Designing a minibinder against a DUF1858 protein

How does a binder cover a surface where oily and charged side chains sit side by side? This site on a bacterial DUF1858 domain-containing protein places methionine, phenylalanine and leucine beside lysine and arginine, whose long hydrocarbon stems end in positive charges. All structures and binding outcomes here are computed predictions, and none has been measured in the lab.

The target sequence is: MRHLDLNTPVAGLCSVYPELVNILRDLGFTEITRPGMLSTAGRFMTIPKGARLKGIDLALIRATLRKHGFEITEDVNE

The starting design, a 94-residue minibinder, is: SRRRIRQLRRRIRRVGRIARRLRRIAERIIARIRAAAGLFSPGETRRRIEAARSIYAIIKTFMQPALSDLIDEQEDLDEEEKEELLKAIRREFP

In silico complex, binder last:
């Protein structure tokens, strides 16, 4: 049972599910593995915001995350 | 609406110029680290170069979401206009 609230910053998601780092990198978040990135900007960035900024299709990201066994919730407010 | 788009484009370009200036500073730091490579082990030199590269990447990753949030807060812009401005952000921060 692996729930992802996409309103949670990427650092929080990757802290709970470390495998997300490689999944997101392969989807186009290539800077996620840079030293210091998750502990700084990753506390701010969310998957939808990053996808929008990089021009990555959020539907593709959701489909890929579901294939890896994640259940996705997208809700207001953090 | 057209006045607001021009205003936002100017802000995006200004932030992009700042980001590129910071990138050039990081490149100068890397050049100095390489020039001093004889003073450090190869592993230490590599770590210092990676740290310098990461500084720019991290700053960029703070700057872009702030601009994206500003664009998304504009109630008078439709999705096509917002996407145009987002493309400008992607272009300004290589």
């Amino acid at each position: 049972m692996r729930h992802l609230d996409l309103n949670t910053p990427v650092a929080g998601l990757c802290s709970v599910y470390p495998e997300l780092v490689n999944i997101l990198r392969d989807l186009g978040f290539t800077e996620i593995t840079r030293p210091g990135m998750l502990s700084t900007a990753g506390r701010f960035m969310t998957i939808p915001k990053g996808a929008r900024l990089k021009g990555i299709d959020l539907a593709l990201i959701r489909a890929t995350l579901r294939k890896h066994g994640f259940e996705i919730t997208e809700d207001v407010n953090e | 609406s057209r006045r607001r788009i021009r205003q936002l484009r100017r802000r995006i370009r200004r932030v992009g110029r700042i980001a590129r200036r910071l990138r050039r500073i990081a490149e100068r730091i890397i050049a100095r680290i390489r020039a001093a490579a004889g003073l450090f082990s190869p592993g230490e030199t590599r770590r210092r170069i990676e740290a310098a590269r990461s500084i720019y990447a991290i700053i960029k990753t703070f700057m872009q979401p702030a601009l994206s949030d500003l664009i998304d807060e504009q109630e008078d812009l439709d999705e096509e206009e917002k996407e145009e401005l987002l493309k400008a952000i992607r272009r300004e921060f290589p």

The binder meets the target with its second and third helices. Each trial mutates the running best, which at first is the starting design.

What does F62K do in the second helix? It ranks worse. The binder's Phe62 rests against the target's Thr40, Ala41 and Phe44, whereas the lysine variant has no reliably predicted position on the target. A charge probably suits this largely nonpolar patch poorly.

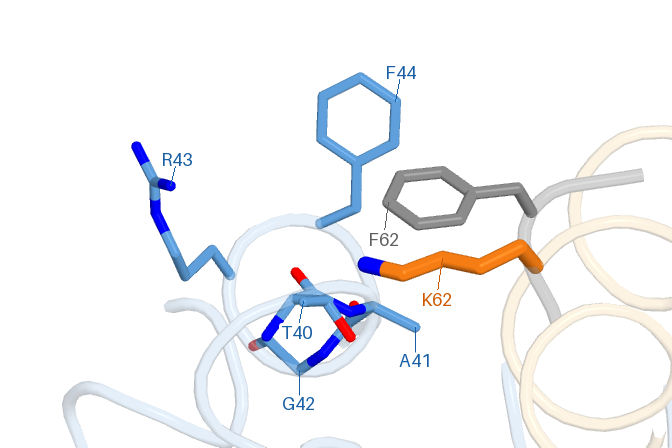
F62K is overlaid on the earlier pose near target Thr40, Ala41 and Phe44, with the old side chain gray, the new one orange and target residues blue. Each close-up shows one of several predicted models, with close polar atoms joined by dashes; only those that persist from model to model count as bonds in the text.

How does R53Y, earlier in that helix, fare? It is predicted to bind more weakly. The binder's Arg53 only grazes the target's Arg34, and the tyrosine variant cannot be placed with confidence. So faint a contact does not explain the loss.

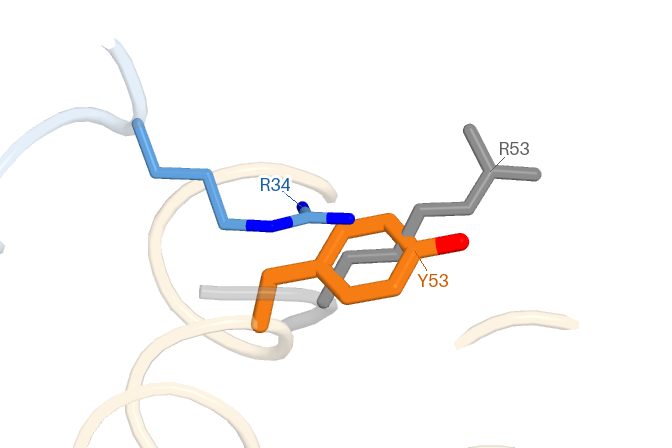
R53Y is overlaid on the earlier pose beside target Arg34.

What about I89A in the third helix? It ranks lower, and its bound arrangement is uncertain. The binder's Ile89 makes no consistent contact with the target, so any explanation is indirect: its bulk may help hold the binder's helices together.

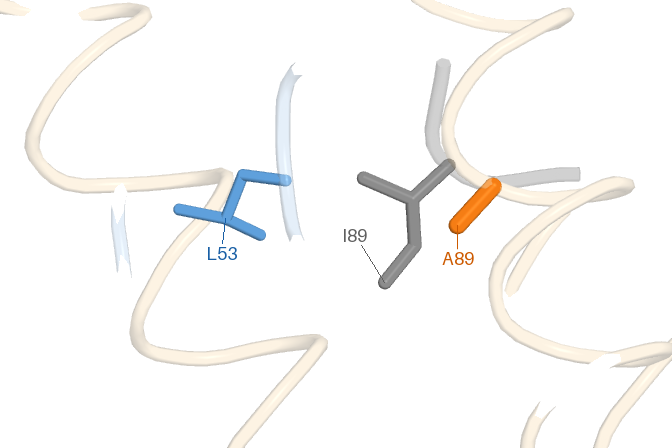
I89A is shown with target Leu53.

What happens with S68L in the second helix? It is predicted to boost binding and becomes the running best. Serine touches only the target's Leu53, while leucine also reaches Lys49 and Arg52, plausibly lying along their hydrocarbon stems. The gain comes even though binder Ser54 loses its hydrogen bond to the backbone of target Pro35, and binder Arg90 stops resting against Leu53.

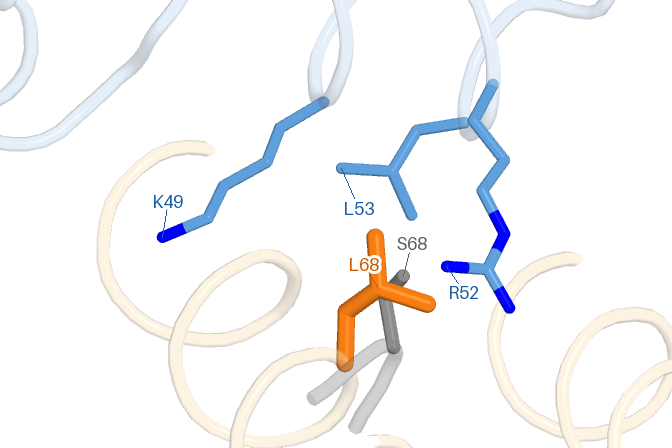
S68L is shown with target Lys49, Arg52 and Leu53.

How does R90W in the third helix compare? It ranks far worse. In the running best, binder Arg90 forms hydrogen bonds to the target's backbone at Arg52 and Leu53. With tryptophan, no dependable complex emerges. Its rigid ring probably cannot reproduce the bonds made by arginine's long, flexible side chain.

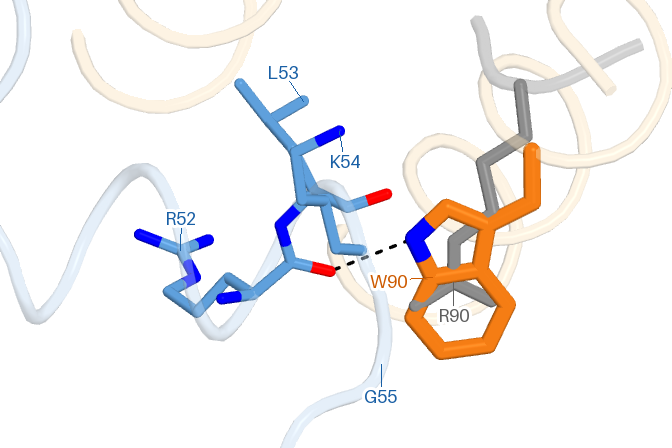
R90W is shown with target Arg52, Leu53, Lys54 and Gly55.

Where does A57G in the second helix land? It ranks lower. Alanine sits against the target's Arg34, whereas glycine only brushes target Met37. A new contact between binder Thr61 and target Met45 does not make up the difference. Removing the methyl group may cost both packing and helix stability, since glycine makes a backbone more flexible.

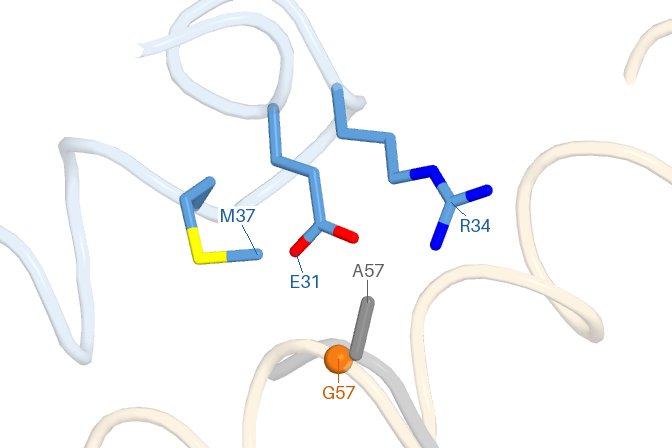
A57G is shown with target Glu31, Arg34 and Met37.

What does L68D bring? It is predicted to bind far more weakly. Leucine lies against the target's Lys49, Arg52 and Leu53, while the aspartate variant has no trustworthy placement. Although a negative charge might seem a natural partner for lysine and arginine, this position appears to need nonpolar contact.

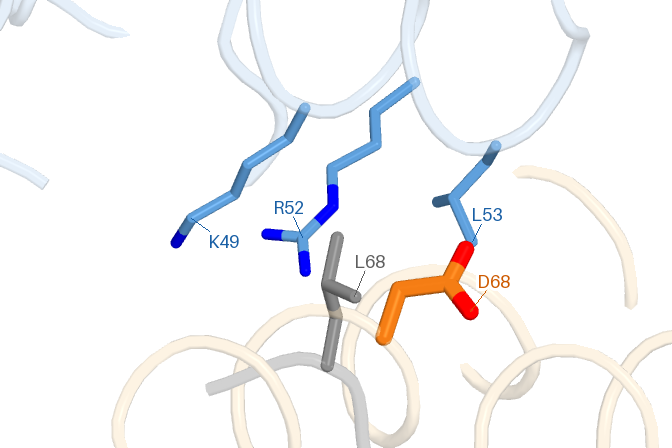
L68D is overlaid on the earlier pose near target Lys49, Arg52 and Leu53.

What comes of P65L+D69N, both in the second helix? The pair ranks far better and joins S68L in the running best. Proline touches the target's Met45 and Leu53, while leucine lies against Phe44 and Met45. Binder Asp69 forms a salt bridge with target Lys49, which the asparagine hardly reaches. Elsewhere, binder Glu50 and Ser54 settle against target Pro35, and Ser54 regains its hydrogen bond there. Binder Ala57 leaves target Arg34, and binder Arg90 loses its bond to the backbone of target Leu53. Leucine may cover the oily patch better while relieving the strain that proline puts on a helix, but the mutations arrive together, so neither can take the credit alone.

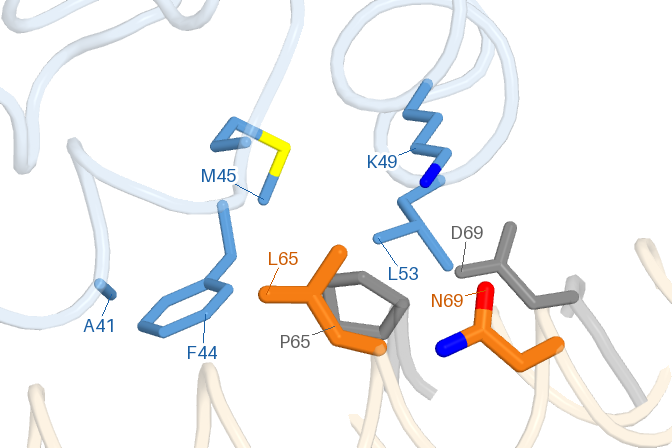
P65L+D69N is shown with target Ala41, Phe44, Met45, Lys49 and Leu53.

How does F62T+Q64I turn out? It is predicted to diminish binding greatly. Threonine keeps none of phenylalanine's steady contacts with target Thr40, Ala41 and Phe44, while isoleucine touches target Leu53 just as glutamine does. Packing against target Pro35 and Gly55 also falls away, though binder Ala57 returns to target Arg34. The uncovered patch beneath position 62 seems the likelier cause, but this trial cannot separate the two mutations.

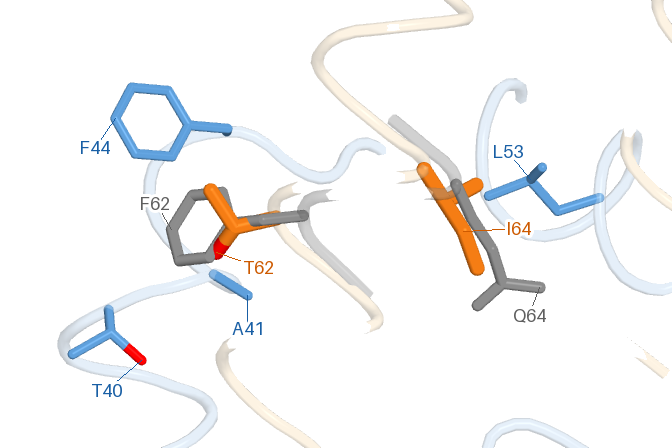
F62T+Q64I is shown with target Thr40, Ala41, Phe44 and Leu53.

What does L68S, a return to the starting residue, do in this setting? It ranks worse. Serine keeps the contact with target Leu53 but gives up Lys49 and Arg52, and binder Leu65 slips off target Phe44. Binder Glu79 gains a salt bridge to target Arg52 and binder Ile89 meets target Leu53, yet these do not compensate. Leucine's reach still seems to matter.

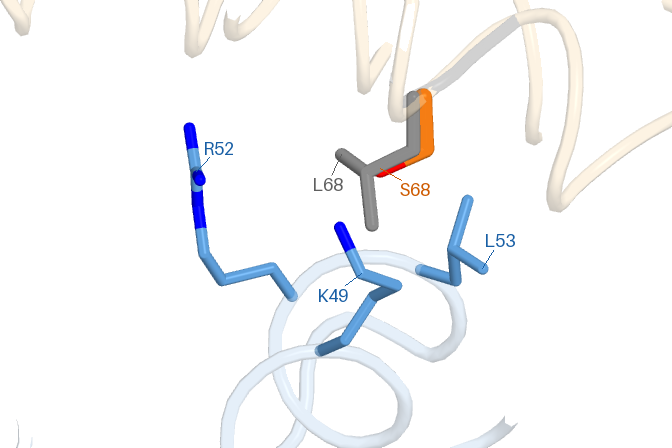
L68S is shown with target Lys49, Arg52 and Leu53.

What is the effect of I30V+S54A? The pair ranks about the same and is not carried forward. Position 30, in the binder's first helix, has no lasting target contact with either residue. Alanine at 54 still rests on target Pro35 but lacks serine's hydrogen bond to its backbone. Binder Glu50 leaves Pro35, while binder Ala57 picks up target Arg34. That hydrogen bond therefore looks dispensable.

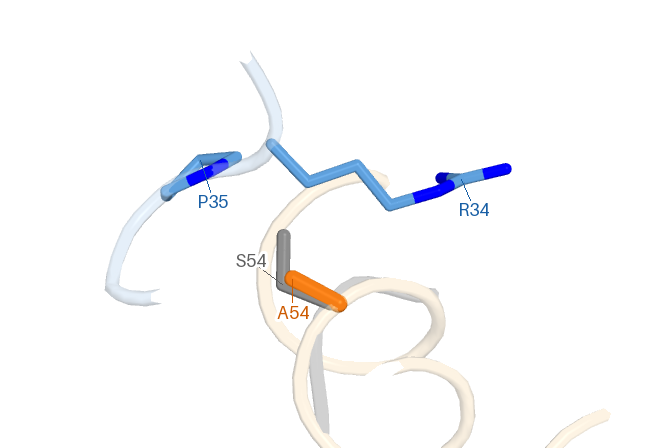
S54A is shown with target Arg34 and Pro35.

And A52V in the second helix? Predicted binding is essentially unchanged, and the running best stays. Neither alanine nor valine engages the target consistently, which may be why the extra bulk matters so little.

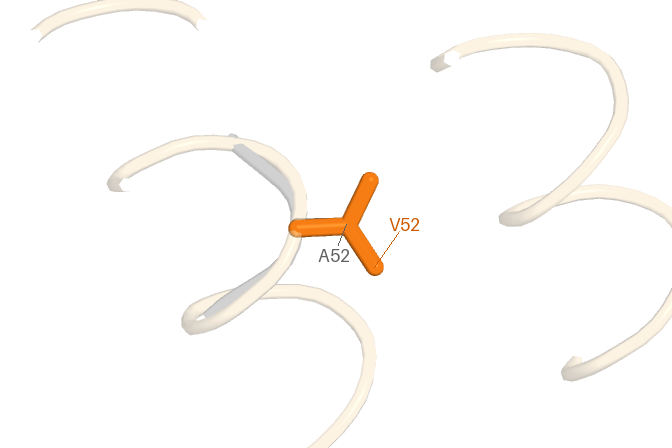
A52V is shown, with no target residue near enough to draw.

How does F62M+E73A compare? It ranks roughly level with the running best and is not kept. Methionine holds on to target Ala41 and Phe44, though not Thr40, and binder position 73 has no regular target contact before or after. Binder Ala57 and Leu65 gain contacts with target Arg34 and Lys49, respectively, while binder Ser54 loses its packing against target Pro35. Unlike lysine or threonine, a large nonpolar side chain seems able to stand in for the ring.

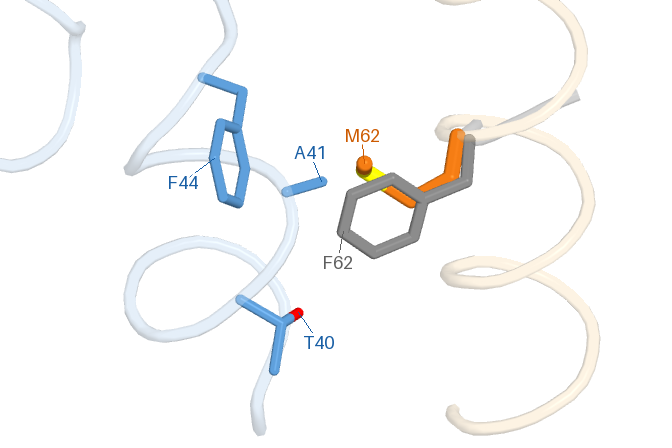
F62M is shown with target Thr40, Ala41 and Phe44.

What happens with L65K? It ranks far lower. Leucine covers target Phe44 and Met45, whereas lysine touches only Phe44. Binder Thr61 also loses target Met37, and binder Leu68 loses target Arg52. A charge on this oily patch, near the target's own positive residues, probably unsettles the neighboring packing.

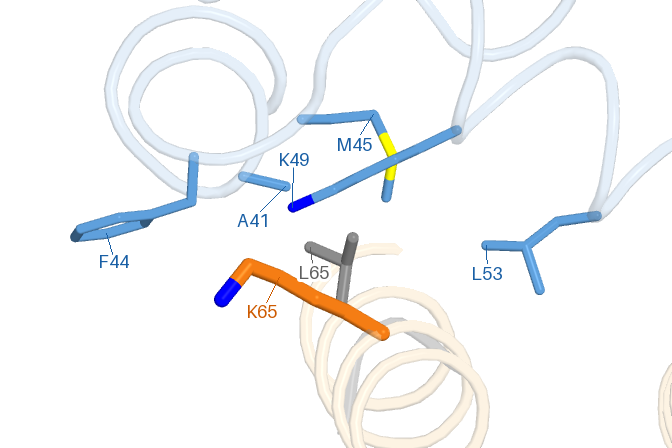
L65K is shown with target Ala41, Phe44, Met45, Lys49 and Leu53.

What about I55A in the second helix? It ranks much the same, so the running best stands. Neither side chain makes a persistent contact with the target, and the binder appears to tolerate a smaller residue here.

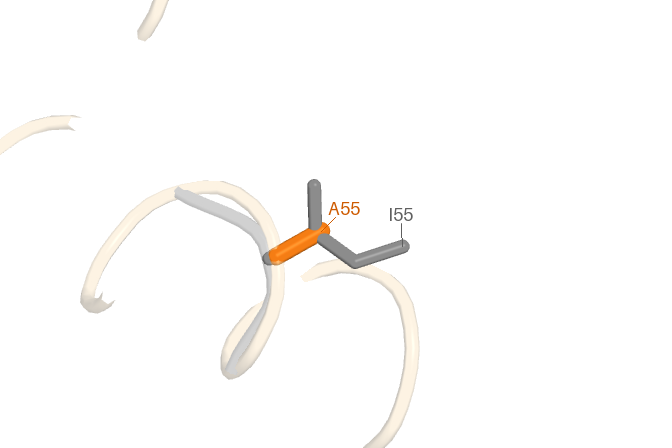
I55A is shown, with no target residue close enough to appear.

How does Q64M+L65R fare? It is predicted to bind worse. Methionine retains glutamine's contact with target Leu53, and arginine, like leucine, touches target Phe44 and Met45. As with L65K, however, binder Thr61 and Leu68 lose target Met37 and Arg52, respectively. The repeated pattern suggests that positive charge at 65 is unfavorable, although Q64M may also contribute.

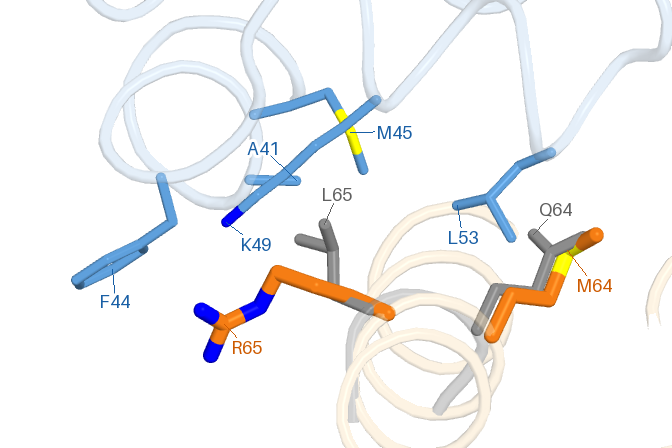
Q64M+L65R is shown with target Ala41, Phe44, Met45, Lys49 and Leu53.

The best design overall carries P65L+S68L+D69N. It ranks far better than the start, and its interface is predicted with confidence.

Its sequence is: SRRRIRQLRRRIRRVGRIARRLRRIAERIIARIRAAAGLFSPGETRRRIEAARSIYAIIKTFMQLALLNLIDEQEDLDEEEKEELLKAIRREFP

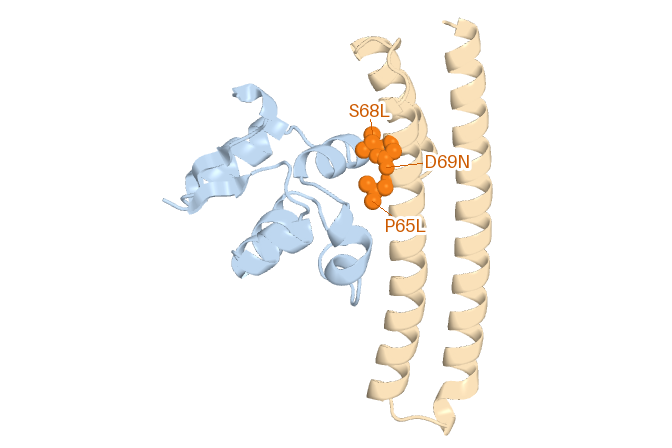
The final complex has the target in pale blue and the binder in pale orange, with the side chains of P65L+S68L+D69N as orange spheres.

What does this target want from a binder? The predictions favor a nonpolar stripe along the binder's second helix. Position 62 needs a large hydrophobic side chain, phenylalanine or perhaps methionine, over target Ala41 and Phe44. Leucine at 65 suits target Phe44 and Met45, and leucine at 68 suits target Lys49, Arg52 and Leu53. Binder Ile58 and Thr61 extend the stripe toward target Met37, though neither is varied here.

Among the polar contacts, the predictions favor keeping binder Arg90, which bonds to the target's backbone at Arg52. The salt bridge from binder Asp72 to target Arg52 persists but is untested, while the best design does without the one from position 69. The choices to avoid in the binder are lysine at 62, positive charge at 65, serine or aspartate at 68, tryptophan at 90 and probably threonine at 62. Tyrosine at 53, glycine at 57 and alanine at 89 also rank lower, so a position with little target contact is not always free to change.